Student: The target is the copper chaperone PCu(A)C from Oceanospirillaceae: MPSFSRFAAPLLASLLCVAGPALAEVTVSDAYARAVPPGQSNSAAFLVIRNDADEAVRLIDAASDSAGVVELHTHSEQDGVLKMRRIDAIEIPGRGEHSLAPGADHLMLIGLTRVLSEGDSIGLSLEFSDGQRLQLDVPVKSIMATMQGMQNGHQHHAE

The starting minibinder is: GERARLRELIARFEAWLRGDLDDDDLIRALRELAQLSADVIDNYTLRLLARIVIRSENREIHRIIREIFRRRFGENGEEMFYYVFDQVAAEER

Folding the sequences together gives this model.
């Protein structure tokens, strides 16, 4: 080993089993947070998580600089009856991906600390069951002009 | 007019949420709402409908309300339904 003392790996433990990058191969795509009118206390975030490891991994926690709390939620439907509930984890299959989307698993942004307008970005951190952590800048997107109208005077016209 | 009719229907939705109407009366009120011009349905009403979905275990009530959103918002109806549903559900916790 020609390495010196600054080389903090004489045991190479970091190289050996912590080849954690191969274990840490979750990536995120298509992330966005939902724009909401001023005065709304909550929003949601959606994203796709891909897991390149052989074993399943679970998203177990999330946080944002723009919300007091981020919760993991799911929608379920049984015999035409919809339910939404908080869940402790979202599983991403090994060698697969899982989408967080409207009407499905999603992140609830509760107690917004600022207005989420289209064109903004928010910070979002994700924690996984295997110790991986991701820090994301997530764009804020409006659902559509109708949502914009509900908030800014494109009211549905009545009031 | 339709605004006055909407106000009458809103009172029945609120009564159901208080436990003062049964599901059959609610379903009739929802069907009457579905006959109004879709653009008459305001944000207050959409939020009441979402609250009804959260509290109801009746599949016909869920079906009619999702259809009302579809009529109101067209191709965006399902996403608008979940947007309003999620907002109200977060407030109800």
């Amino acid at each position: 080993m020609p390495s010196f003392s600054r080389f903090a790996a004489p045991l190479l433990a970091s190289l050996l089993c912590v080849a954690g990058p191969a274990l840490a191969e979750v990536t995120v795509s298509d992330a966005y947070a939902r724009a909401v009118p001023p005065g709304q206390s909550n929003s949601a975030a959606f994203l796709v998580i891909r897991n390149d490891a052989d074993e399943a991994v679970r998203l177990i926690d999330a946080a944002s600089d723009s919300a007091g709390v981020v919760e993991l939620h799911t929608h379920s439907e049984q015999d035409g009856v919809l339910k939404m509930r908080r869940i402790d984890a979202i599983e991403i299959p090994g060698r697969g991906e899982h989408s967080l989307a409207p009407g499905a698993d999603h992140l609830m942004l509760i107690g917004l600390t600022r207005v989420l307008s289209e064109g903004d970005s928010i910070g979002l951190s994700l924690e996984f069951s295997d110790g991986q952590r991701l820090q994301l800048d997530v764009p804020v997107k409006s659902i559509m002009a109708t949502m914009q109208g509900m908030q800014n005077g494109h009211q549905h016209h009545a009031e | 007019g339709e605004r006055a009719r909407l106000r009458e229907l809103i009172a029945r939705f609120e009564a159901w949420l208080r436990g003062d109407l049964d599901d059959d009366d609610l379903i009739r009120a929802l069907r009457e709402l579905a006959q109004l011009s879709a653009d008459v349905i305001d944000n207050y009403t959409l939020r009441l409908l979402a609250r009804i979905v959260i509290r109801s275990e009746n599949r016909e009530i869920h079906r009619i309300i999702r259809e009302i959103f579809r009529r109101r918002f067209g191709e965006n109806g399902e996403e608008m339904f979940y947007y309003v549903f999620d907002q109200v559900a977060a407030e109800e916790r």

Tutor: All structures and binding changes here are computed, not measured.

Student: Is the Tyr83 to Trp mutant predicted to bind more weakly than the starting design, or more strongly?

Tutor: Probably neither. In the binder's fifth helix, either ring lies against the target's Arg34 and Val36. Trp trades target Ile143 and Met147 for Pro37 and Met150, apparently an even exchange. Tyr stays.

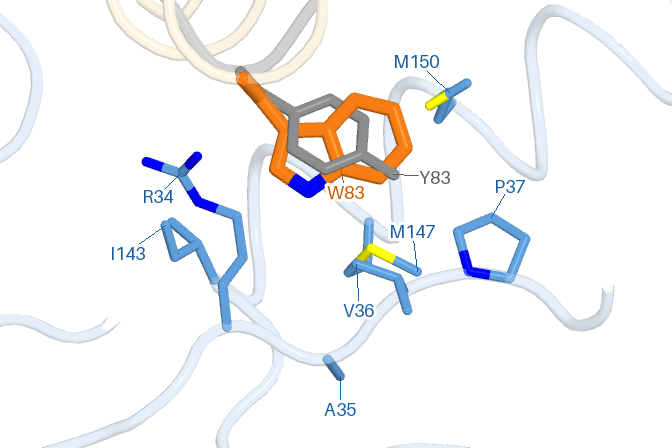
Tyr83 to Trp near target Arg34, Val36 and Pro37, with the old side chain gray, the new one orange and target residues blue. Each close-up shows one of several predicted models, with close polar atoms joined by dashes; only those that persist from model to model count as bonds in the text.

Student: Should I worry that Arg3 to Tyr with Asn43 to Tyr might wreck binding?

Tutor: No, the pair seems to leave predicted binding alone. Tyr3, in the first helix, only grazes the target. Tyr43, in the third, keeps Asn's contact with target Met150 and adds Met147. Aromatic rings generally suit methionine, but no benefit shows, so the parent, our best design so far, stands.

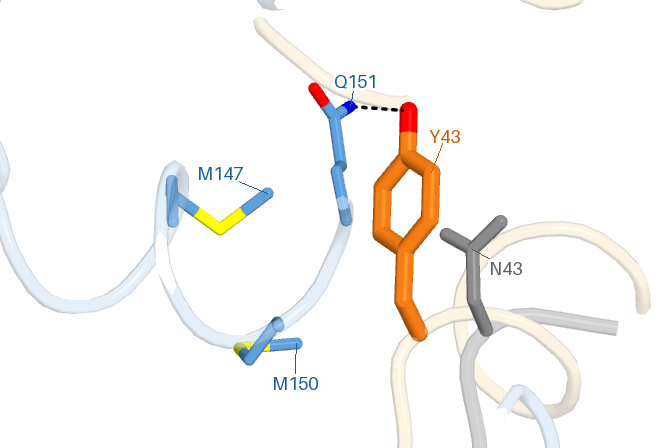
Asn43 to Tyr beside target Met147, Met150 and Gln151.

Student: Does Ala90 to Val reduce the modelled affinity?

Tutor: No, predicted affinity increases. Late in the fifth helix, Ala rests against the target's polar Asn42, whereas Val reaches Ile110 on a target strand. That hydrophobic match plausibly outweighs the loss of binder Asp86's salt bridge to target Arg34. This mutant becomes the parent.

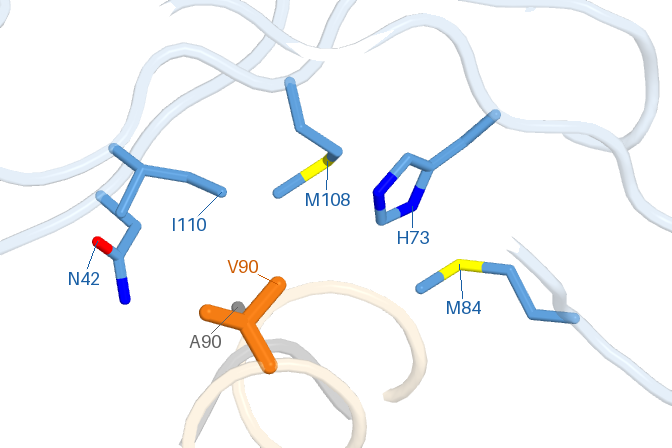
Ala90 to Val near target Asn42, Met108 and Ile110.

Student: Briefly, how does Asp39 to Ala change binding?

Tutor: It leaves modelled binding as is. This binder loop residue loses a backbone hydrogen bond to His156 in the target's tail, which suggests that bond contributes little. Asp stays.

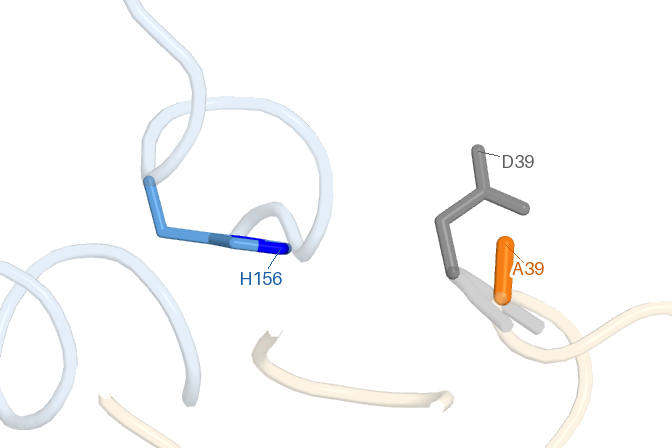
Asp39 to Ala beside target His156.

Student: Would one anticipate poorer binding from Met80 to Ile with Tyr82 to Leu?

Tutor: No, one would anticipate better binding. Both sit in the fifth helix. Ile80 meets target Ile143, where Met lay against Thr146 and Met150. The binder's new Leu82 keeps the target's Pro102 and Gly103 but gives up Tyr's contacts with target His75 and Leu82. Compact hydrophobic side chains may fit these loops better, though either mutation could be responsible. Both join the parent.

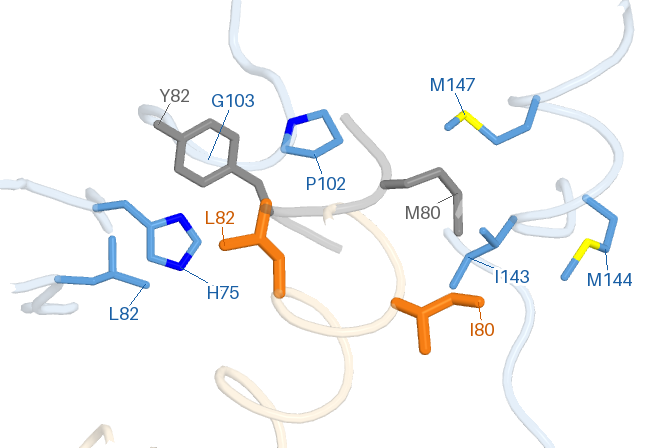
Met80 to Ile and Tyr82 to Leu near target Pro102, Gly103 and Ile143.

Student: What's Leu46 to Gln with Arg59 to Gly likely to do?

Tutor: Likely enhance binding, by the predictions. Position 46, in the third helix, makes no lasting target contact with either side chain. In the fourth helix, Arg59 leans on the target's Asp79 and Gly80, while Gly only brushes that loop. The contacts don't explain the gain or say which mutation supplies it. Both are carried forward.

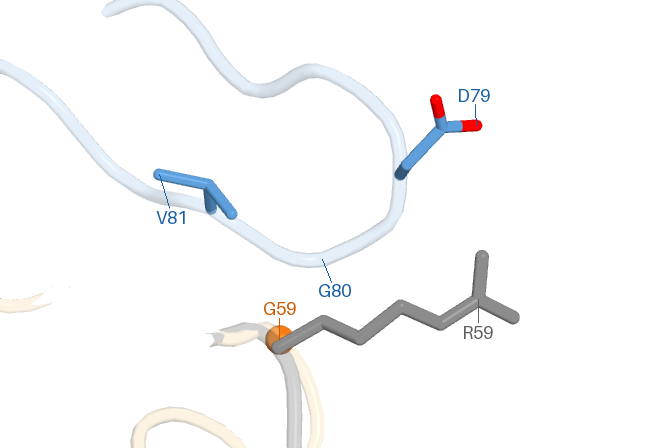
Arg59 to Gly beside target Asp79, Gly80 and Val81.

Student: Would the binder's Leu82 to Thr weaken predicted binding or strengthen it?

Tutor: Weaken it, most likely. In this parent, Leu touches target His75, Pro102 and Gly103. Thr loses Pro102, presumably because it is too short and polar to cover that nonpolar ring. Leu stays.

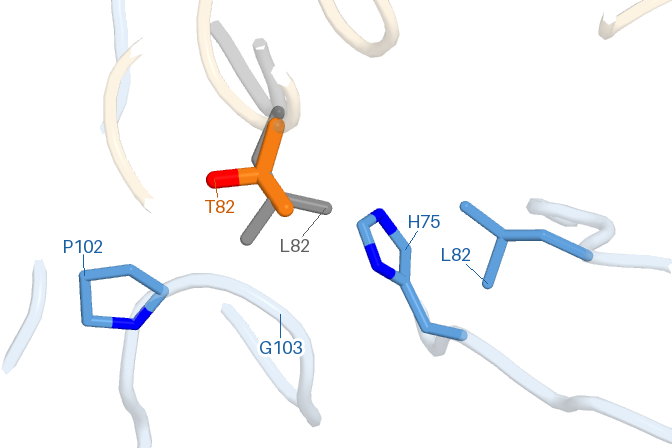
Binder Leu82 to Thr near target His75, Pro102 and Gly103.

Student: I'm worried about Glu57 to Asp with Phe81 to Ser. Should I be?

Tutor: No, predicted binding is about the same. The shorter acid at loop position 57 still forms a salt bridge with target Lys83. Ser81, in the fifth helix, gives up Phe's contact with target Leu82, so that ring appears dispensable in this pairing. Neither mutation is kept.

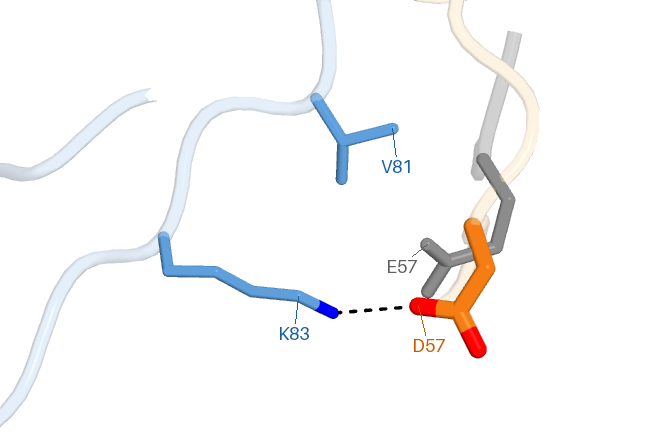
Glu57 to Asp near target Val81 and Lys83.

Student: Is Val53 to Gln expected to lower affinity?

Tutor: Yes, computed affinity decreases. Neither side chain at this third-helix position has a steady target contact, but binder Phe85 loses target Met84. Perhaps Val supports the binder's own packing, though the contacts can't establish that. Val stays.

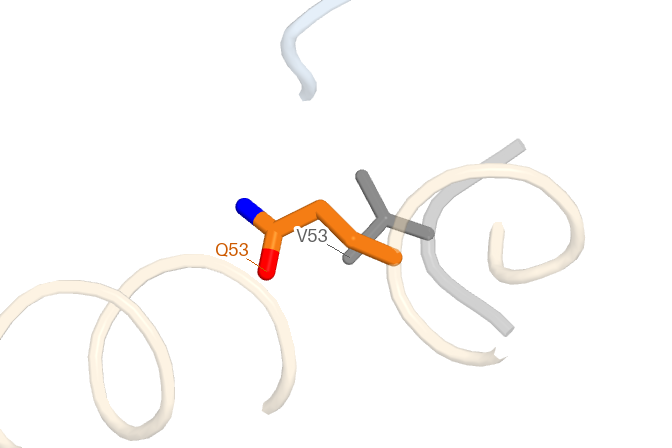
Val53 to Gln, with no target residue close enough to be drawn.

Student: How does Val53 to Ile with Asp86 to Val change binding?

Tutor: It erodes predicted binding severely. Ile53 just grazes target Leu82. Asp86, in the fifth helix, hydrogen-bonds to His75 and His106 on the target's strands. Val still touches target Met84 and Met108 but cannot make those bonds, and binder Val90 loses Met108. The missing bonds are the likelier cause, although the mutations come together. The parent stands.

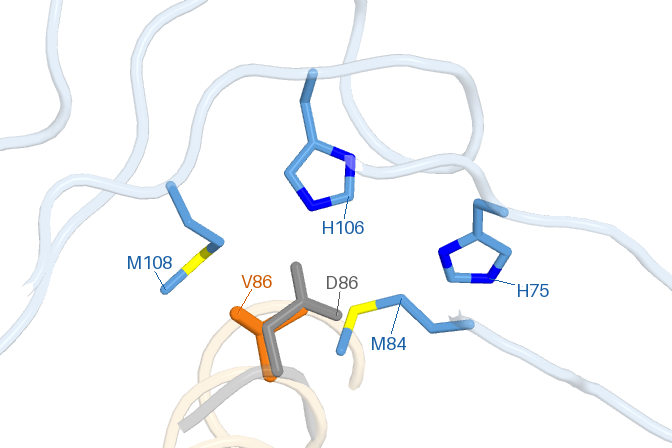
Asp86 to Val among target His75, Met84, His106 and Met108.

Student: Should one expect the binder to do less well with Leu82 to Tyr and Asp86 to Tyr?

Tutor: Yes, far weaker binding is expected. Tyr82 keeps Leu's contacts and adds target Leu82. Tyr86 reaches target Ala44 and Phe46 and hydrogen-bonds to His75 and the Gly103 backbone, but loses the bond to His106. The binder's Phe85, Gln87 and Val90 also lose contacts, so the bulky rings may be displacing their helix. Both are dropped.

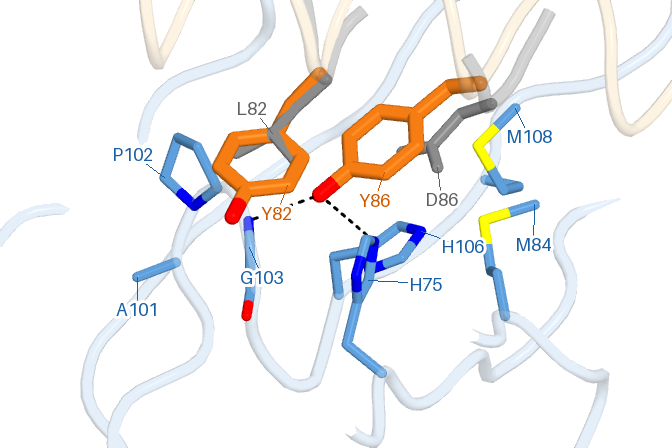
Binder Leu82 to Tyr and Asp86 to Tyr near target His75, Gly103, His106 and Met108.

Student: What's Asn76 to Val likely to do?

Tutor: Likely nothing. Early in the fifth helix, Asn hardly meets the target, while Val nestles against its Ile143, Met144 and Met147. Binder Gln87 loses a hydrogen bond to target Asn42, possibly cancelling the gain. Asn stays.

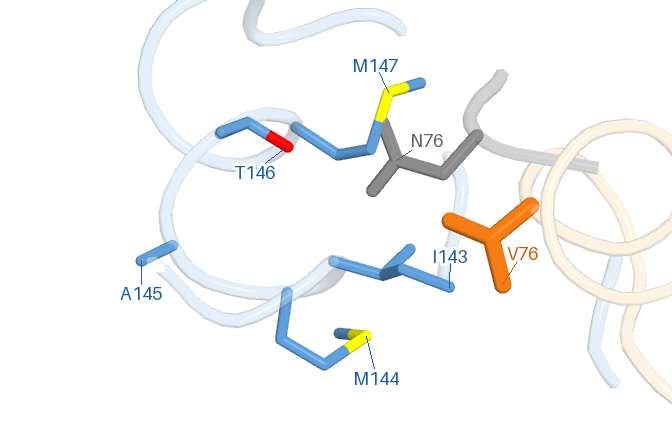
Asn76 to Val beside target Ile143, Met144 and Met147.

Student: Is the mutant combining His62 to Trp with Asp86 to Ile predicted to bind more weakly than the parent, or more strongly?

Tutor: Much more weakly, most likely. In the fourth helix, His62 touches target Val81 and Leu82 and hydrogen-bonds to the latter's backbone. Trp bonds to target Glu77 instead. Ile86 keeps only target Met108, losing both histidine bonds. Either mutation could hurt, but replacing Asp86 again accompanies a large drop. Neither is kept.

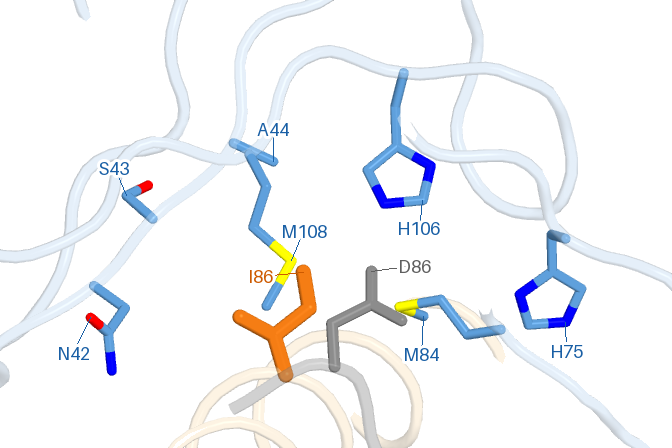
Asp86 to Ile near target His75, His106 and Met108.

Student: Might the binder's Leu82 to Phe with Arg93 to Ile spoil binding?

Tutor: Yes, binding is predicted to worsen. Phe picks up target Leu82 but, like Thr, misses Pro102. At the binder's tip, Ile93 loses Arg's salt bridge to target Glu71 and finds no replacement. Either loss could matter, and the parent stands.

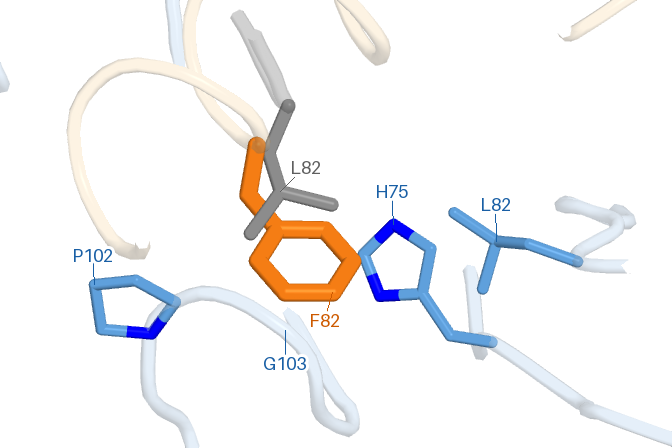
Binder Leu82 to Phe near target His75, Leu82, Pro102 and Gly103.

Student: Does Glu79 to Asp with Phe85 to Arg reduce the computed affinity?

Tutor: Yes, predicted affinity falls sharply. Both lie in the fifth helix. The shorter Asp79 keeps target Pro102 but loses Ile143 and the salt bridge to Arg34. Phe85 spreads across target His75, Leu82, Lys83 and Met84, whereas Arg offers only a hydrogen bond to His75. A charged side chain probably suits that patch poorly, though either mutation could be to blame. Both are dropped.

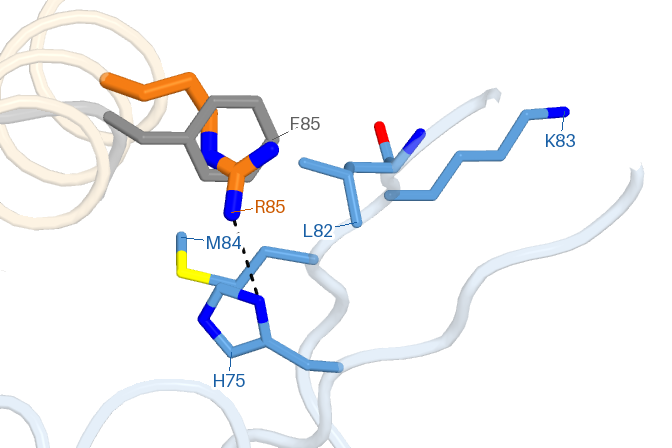
Phe85 to Arg near target His75, Leu82, Lys83 and Met84.

Student: Which design is best overall?

Tutor: The one with Leu46 to Gln, Arg59 to Gly, Met80 to Ile, Tyr82 to Leu and Ala90 to Val. It is predicted to bind far better than the start, with a confidently modelled interface: GERARLRELIARFEAWLRGDLDDDDLIRALRELAQLSADVIDNYTQRLLARIVIRSENGEIHRIIREIFRRRFGENGEEIFLYVFDQVAVEER

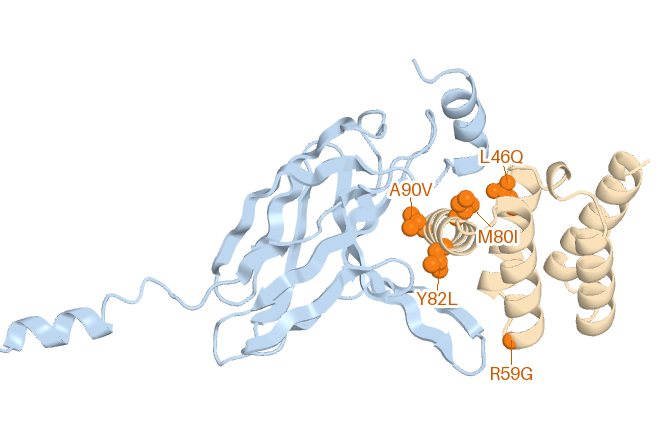
The final complex, with the target pale blue, the binder pale orange and side chains that differ from the start as orange spheres.

Student: What does this target want from a binder?

Tutor: The predictions favor a fifth helix that sets hydrophobic side chains around a small polar one. Binder Asp86 bonds to target His75 and His106, and every mutant replacing it fares far worse, though each carries a second mutation. Around it, Phe85 covers target Met84 and its neighbors, Val90 meets Met108 and Ile110, and Ile80 meets Ile143 and Met144. Binder position 82 appears to prefer Leu against target Pro102, while 83 accepts Tyr or Trp.

The favored design also pairs binder Glu79 with target Arg34, Arg93 with Glu71, Arg66 with Glu77, and an acid at 57 with Lys83. Binder His62 and Gln87 hydrogen-bond to target Leu82 and Asn42, respectively.

The predictions argue against Thr at binder position 82, Gln at 53 and, less directly, hydrophobic or bulky residues at 86 and Arg at 85. Extra contacts with the target's tail bring no clear reward.